# Fitting a nanobody to a bacterial DUF2203 protein

How does a binder cover greasy side chains while satisfying the charges beside them? This site on a bacterial DUF2203 domain-containing protein poses that problem, mixing isoleucines and aromatic rings with lysine and glutamate.

Target: METQVKYFTVAEANRTLPLVKRIVRDIINTAYEIRSKSDLLGGHYHGNPDILKMSSQINEYIKELEEIGCLYKDWNFQIGLVDFPALINDKEVYLCWRSDEKEIKFYHELTNGYSDRKPIPPEYL

Starting nanobody: QVQLQESGGGLVQAGGSLRLSCAASGNISRIYIMGWYRQAPGKEREFVAGILRDGDTKYADSVKGRFTISRDNAKNTVYLQMNSLKPEDTAVYYCAVIGLYRMILPGEADYWGQGTQVTVSS

Computed backbone of the complex, before any changes:
């Protein structure tokens, strides 16, 4: 079932954020461990079972975000960026959260990204 | 294990277009990034285009604006639309699957197709 999209209100997304924050932290910590393991191996990480296991774990964390209804977007695995599908003025958008932000305050159009995000209009807060 | 099958290569005049397809089968849970690499005679294999599971795309500078990568998640298939082809685009084009950890650590793709020849005549 690939077609169901959950739309969040801003209030609902912010209520979900404590869970999302924990999952993102787990993703970033696991990515750090992958880098640390590679350094320990002198960069000879191909086929290493621990790195493969940790990579699979990150994939499972990303799937957890998808099951909640949101999308992981930081493919550099440095800080964490999550999009929540939403409607503003009856138009599909993404509510946009970076892991160093206390709450969700920005959105962007589906074809845009973090760099093009706009403040959420106060009537939707 | 992932099996990759490319199609759509061939001979085309400069300025022409081709559309490559790559169907993936097998352990889909490990497929995170699908993309295309190419290797011209006497050169190293180079990245061409990639598409993330969420639809984000990346292109090599040499093809940006001319090539478009897209995906059909239901069929686990990626496409490469190649427009305004130039003789320097002549290469064997390989479909590739890049595991998640390769976004964290540098490296080559985890799985490769057999390759499909693209020849652009002047």
């Amino acid at each position: 079932m690939e077609t169901q999209v959950k739309y969040f209100t801003v209030a609902e997304a912010n209520r979900t954020l404590p869970l999302v924050k924990r999952i993102v932290r787990d993703i970033i910590n696991t990515a750090y461990e992958i880098r640390s393991k590679s350094d320990l191996l002198g960069g000879h990480y191909h086929g290493n079972p621990d790195i493969l296991k940790m990579s699979s774990q990150i994939n499972e964390y990303i799937k957890e975000l998808e099951e909640i209804g949101c999308l992981y977007k930081d493919w550099n695995f440095q800080i964490g960026l999550v999009d929540f599908p939403a409607l503003i003025n009856d138009k599909e958008v993404y509510l946009c959260w970076r892991s160093d932000e206390k709450e969700i305050k920005f959105y962007h159009e589906l074809t845009n990204g973090y760099s093009d995000r706009k403040p959420i209009p106060p009537e939707y807060l | 294990q992932v099996q990759l099958q490319e199609s759509g290569g061939g001979l085309v005049q400069a300025g022409g277009s081709l559309r490559l397809s790559c169907a993936a089968s097998g352990n889909i849970s490990r497929i995170y990034i699908m993309g295309w690499y190419r290797q011209a005679p006497g050169k190293e294999r180079e990245f061409v285009a990639g598409i993330l599971r969420d639809g984000d795309t990346k292109y090599a500078d040499s093809v940006k604006g001319r090539f478009t990568i897209s995906r059909d998640n239901a069929k686990n298939t990626v496409y490469l639309q190649m427009n305004s082809l130039k003789p320097e685009d002549t290469a064997v084009y390989y479909c590739a699957v890049i595991g998640l950890y390769r976004m964290i650590l540098p490296g080559e793709a985890d799985y490769w197709g057999q390759g499909t020849q693209v020849t652009v005549s002047s």

Numbering is sequential along each chain, without antibody-specific conventions. All structures and outcomes here are computed, not measured. Each candidate is compared with the template, the best design so far.

## Leucine 100 to phenylalanine

In CDR3, Leu100 packs against the target's Ile58, Asn59, Trp75 and Phe77. What happens with a ring there?

Result: Predicted affinity falls, and no reliable pose emerges. The ring may be hard to accommodate in this arrangement.

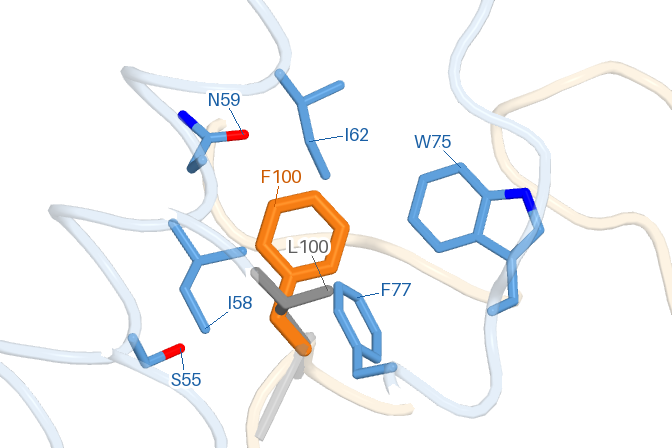
Leucine 100 (gray) to phenylalanine (orange), with target residues including Ile58, Trp75 and Phe77 in blue. Dashes in these pictures mark polar contacts in a single prediction; the text goes by what most predictions agree on, which may be fewer bonds.

## Leucine 105 to alanine

Leu105, also in CDR3, lies against the target's Ile34, Arg35, Ser38, Tyr45 and Ile51. How does a methyl group compare?

Result: The mutation is predicted to be damaging, and the binder's placement becomes uncertain. Alanine probably leaves this largely nonpolar patch underfilled.

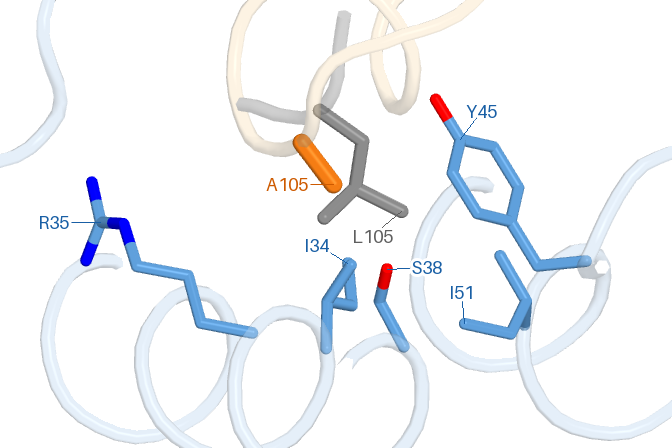
Leucine 105 to alanine, near the target's Ile34, Tyr45 and Ile51.

## Leucine 100 to asparagine

What if a similarly sized amide replaces Leu100 beside the target's Ile58, Trp75 and Phe77?

Result: This candidate is predicted to bind more weakly, with no dependable pose. Burying an amide among hydrophobic groups likely costs hydration without repaying it.

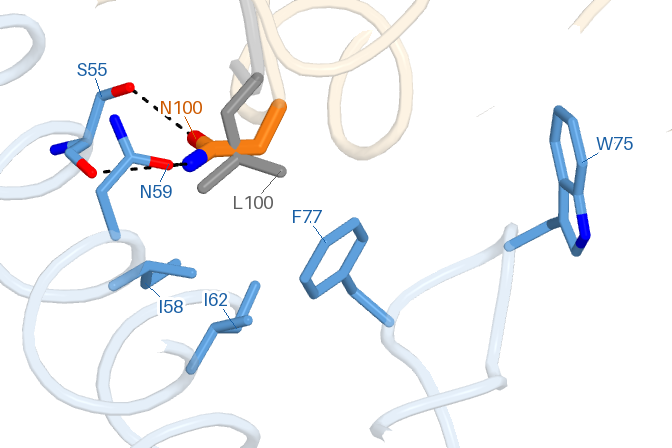
Leucine 100 to asparagine, near the target's Ile58, Trp75 and Phe77.

## Isoleucine 31 to arginine

The binder's Ile31, in CDR1, makes no lasting target contact. What does a long, positive side chain do?

Result: Predicted affinity rises sharply, and this becomes the template. Arg31 forms a salt bridge with the target's Glu66, hydrogen-bonds to Asn59 and packs against Ile62 and Lys63, plausibly anchoring CDR1. The pose shifts, moving the binder's Leu100 off the target's Ile58 and Tyr101 onto it.

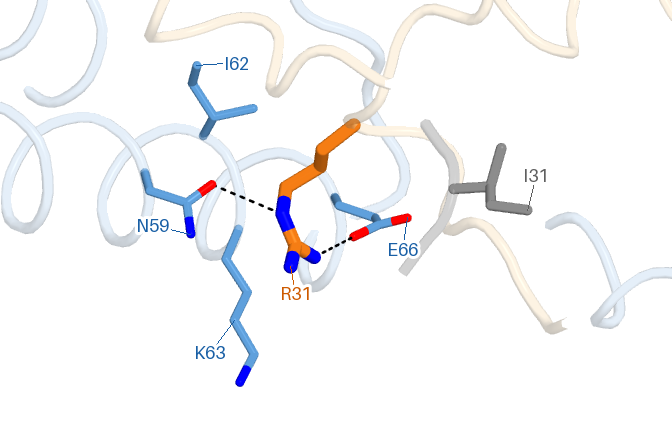
Isoleucine 31 to arginine, with the old binder overlaid on the new pose, near the target's Asn59 and Glu66.

## Aspartate 54 to glycine

In CDR2, Asp54 forms a salt bridge with the target's Lys73. What follows when its side chain goes?

Result: The modelled interface deteriorates greatly. Glycine only grazes the target's Leu71, Lys73 and Tyr94, the pose moves, and the binder's Arg31 loses Glu66. The charge pair probably helps position the whole nanobody.

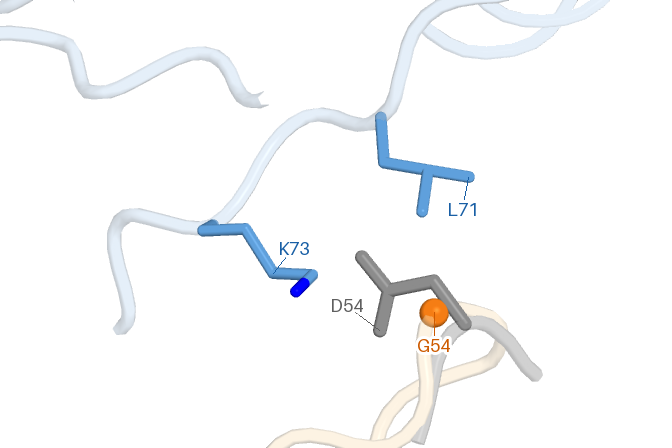
Aspartate 54 to glycine, with the old binder overlaid on the new pose, near the target's Leu71 and Lys73.

## Leucine 100 to phenylalanine, with arginine 31

In the current template, Leu100 touches the target's Trp75 and Phe77. How does phenylalanine fare here?

Result: The candidate is predicted to bind more tightly and becomes the template. Phe100 keeps both contacts and adds the target's Tyr72 and Lys73. The pose that came with Arg31 apparently makes room for the ring.

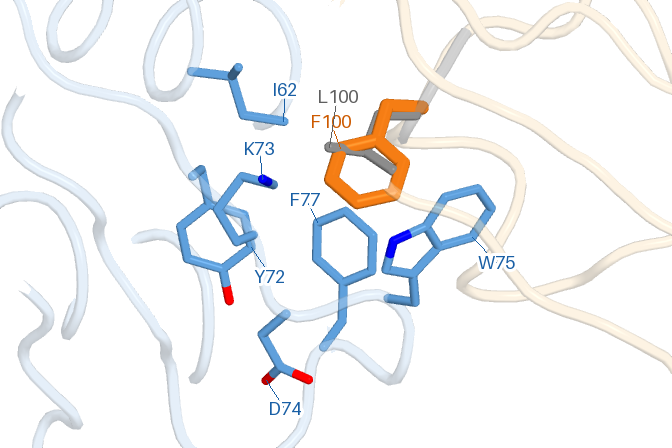
Leucine 100 to phenylalanine, near the target's Tyr72, Lys73, Trp75 and Phe77.

## Serine 29 to tyrosine

Ser29 in CDR1 now has no persistent target contact. What does a bulky aromatic change?

Result: Predicted affinity falls steeply, and the pose is no longer trustworthy. The contacts do not explain why.

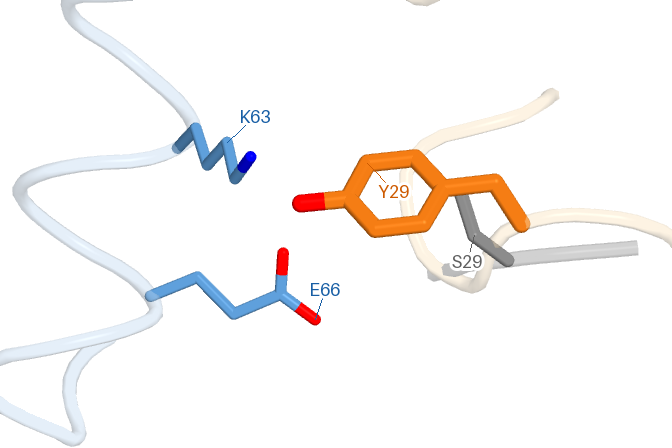
Serine 29 to tyrosine, overlaid on the template's pose, near the target's Lys63 and Glu66.

## Serine 29 to tyrosine, glycine 99 to glutamine, isoleucine 104 to valine, glutamate 108 to glutamine

Ser29 and Gly99 lack steady contacts. Ile104 packs against the target's Ala31, Ile34, Arg35, Ile58 and Phe77, while Glu108 hydrogen-bonds to its His46. How do these mutations act together?

Result: The modelled interface improves, and all four enter the template. Val104 retains the target's Ala31, Ile34 and Phe77, Gln108 rests on Tyr45, Gln99 brushes Asn59, and Tyr29 stays unengaged. The binder's Asp54 gains a hydrogen bond to Tyr94. No single mutation can take the credit, but the effect of Tyr29 evidently depends on context.

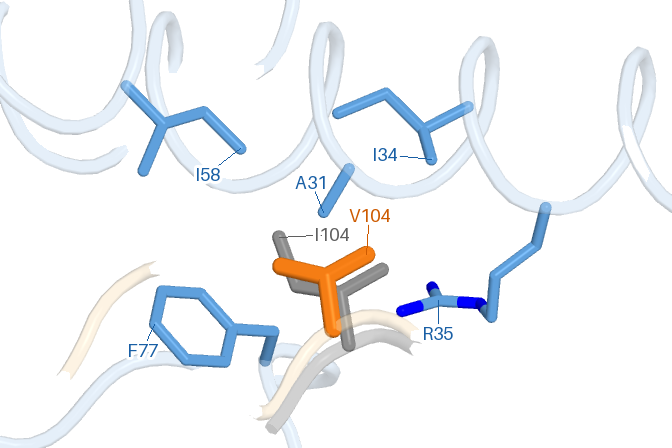
Isoleucine 104 to valine, near the target's Ala31, Ile34 and Phe77.

## Arginine 31 to histidine

Arg31 pairs with the target's Glu66. What about a shorter, mostly neutral side chain?

Result: The mutation is predicted to be tolerated, and the template stays. His31 hydrogen-bonds to Glu66, suggesting that a full charge is optional.

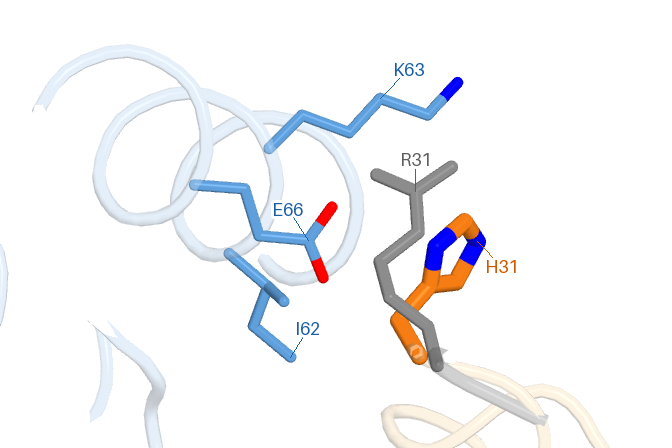
Arginine 31 to histidine, near the target's Ile62, Lys63 and Glu66.

## Valine 104 to glutamine

Val104 sits against the target's Ala31, Ile34 and Phe77. How does a longer, polar residue fare?

Result: This candidate is predicted to bind far more weakly. Gln104 keeps Phe77 and hydrogen-bonds to the target's Trp75 backbone, but leaves Ala31 and Ile34 as the pose shifts. The new bond seems poor compensation for lost hydrophobic packing.

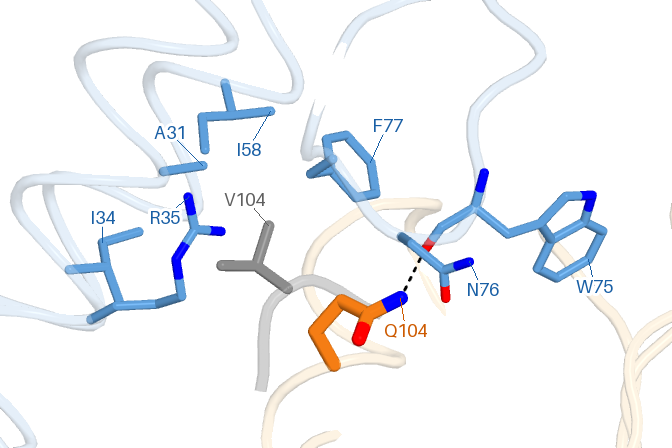
Valine 104 to glutamine, near the target's Ala31, Ile34, Trp75 and Phe77.

## Tyrosine 101 to alanine

Tyr101 in CDR3 covers the target's Ser55, Ile58 and Asn59. What happens without its ring?

Result: Predicted affinity falls. Ala101 still touches Ser55 and Ile58 but not Asn59, and the binder's Asp54 loses its bond to Tyr94. The ring's breadth probably helps seat the binder against this helix.

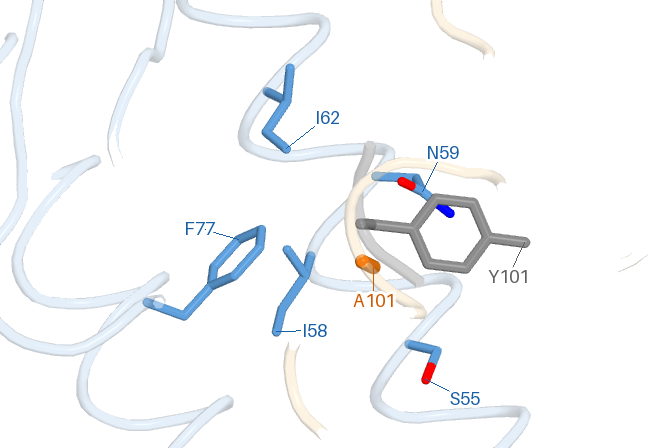
Tyrosine 101 to alanine, near the target's Ser55, Ile58 and Asn59.

## Arginine 31 to glycine, leucine 52 to valine, tyrosine 101 to histidine, methionine 103 to histidine

On the target, Arg31 meets Glu66, Tyr101 the helix around Ile58, the binder's Leu52 both Lys73 and Trp75, and Met103 both Trp75 and Phe77. What is the combined effect?

Result: The set is predicted to be severely damaging, with no convincing pose. Lost polar pairing and poorer packing may both contribute, but their shares cannot be separated.

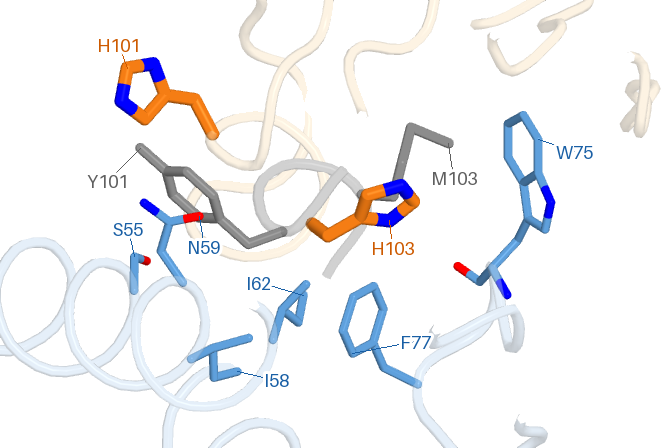
Tyrosine 101 and methionine 103 to histidine, overlaid on the template's pose, near the target's Ile58, Trp75 and Phe77.

## Glutamine 108 to proline

Gln108 in CDR3 leans on the target's Tyr45. What does a rigid residue do here?

Result: The modelled interface deteriorates. Pro108 leaves Tyr45 and only skims the target's His46, while the binder's Asp54 ends up near the like-charged Asp83. Proline may constrain the loop unfavorably.

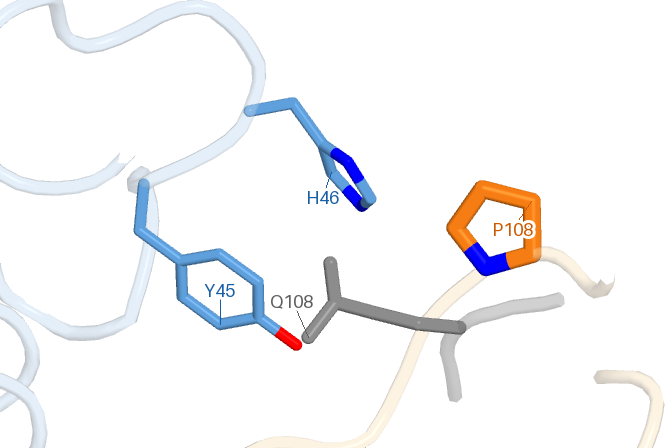
Glutamine 108 to proline, near the target's Tyr45 and His46.

## Arginine 31 to asparagine

How does a small amide compare with Arg31 and its salt bridge to the target's Glu66?

Result: Predicted affinity is essentially unchanged, so the template stands. Like histidine, Asn31 hydrogen-bonds to Glu66, which appears sufficient.

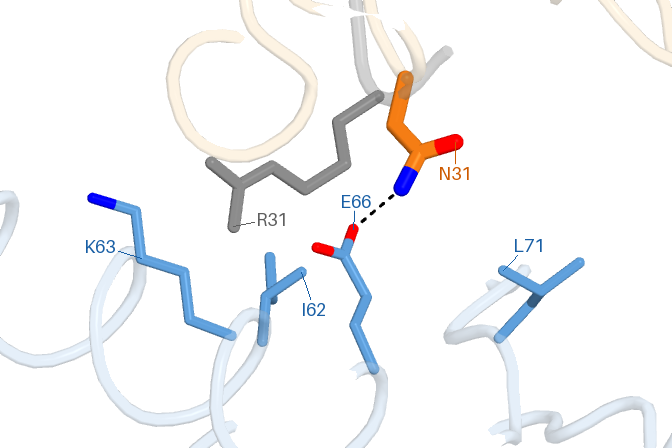
Arginine 31 to asparagine, near the target's Ile62, Lys63 and Glu66.

## Arginine 31 to isoleucine

With the other mutations in place, what if Arg31, partner of the target's Glu66, reverts to isoleucine?

Result: Predicted affinity drops heavily, and no credible pose remains. Unlike arginine, histidine or asparagine, isoleucine's side chain cannot hydrogen-bond to the carboxylate, which likely explains the loss.

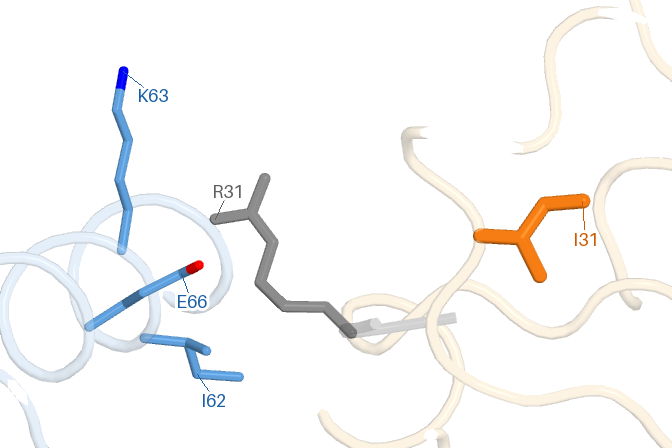
Arginine 31 to isoleucine, overlaid on the template's pose, near the target's Lys63 and Glu66.

## What this target wants

The best design carries Tyr29, Arg31, Gln99, Phe100, Val104 and Gln108. It has a confidently modelled interface and is predicted to bind far more tightly than the start.

Final nanobody: QVQLQESGGGLVQAGGSLRLSCAASGNIYRRYIMGWYRQAPGKEREFVAGILRDGDTKYADSVKGRFTISRDNAKNTVYLQMNSLKPEDTAVYYCAVIQFYRMVLPGQADYWGQGTQVTVSS

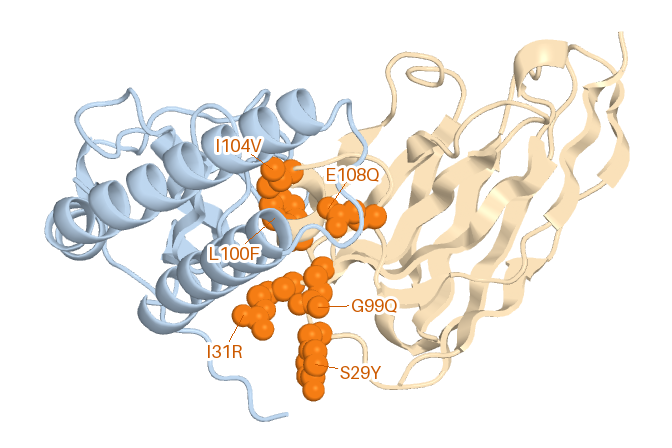
The final complex, target pale blue and binder pale orange, with mutated side chains as orange spheres.

The predictions favor a hydrophobic CDR3 supported by polar anchors. In the binder, they favor Phe100 against the target's Trp75 and Phe77 once the pose allows it, Tyr101 over Ile58, and aliphatic residues at 104 and 105 around Ile34. The anchors are a hydrogen-bond donor at 31 facing the target's Glu66, and Asp54 facing its Lys73.

They disfavor polar amides at 100 or 104, alanine at 101 or 105, glycine at 54, isoleucine at 31 and proline at 108. Bulky residues at 29 and 100 need judging alongside the rest of the sequence.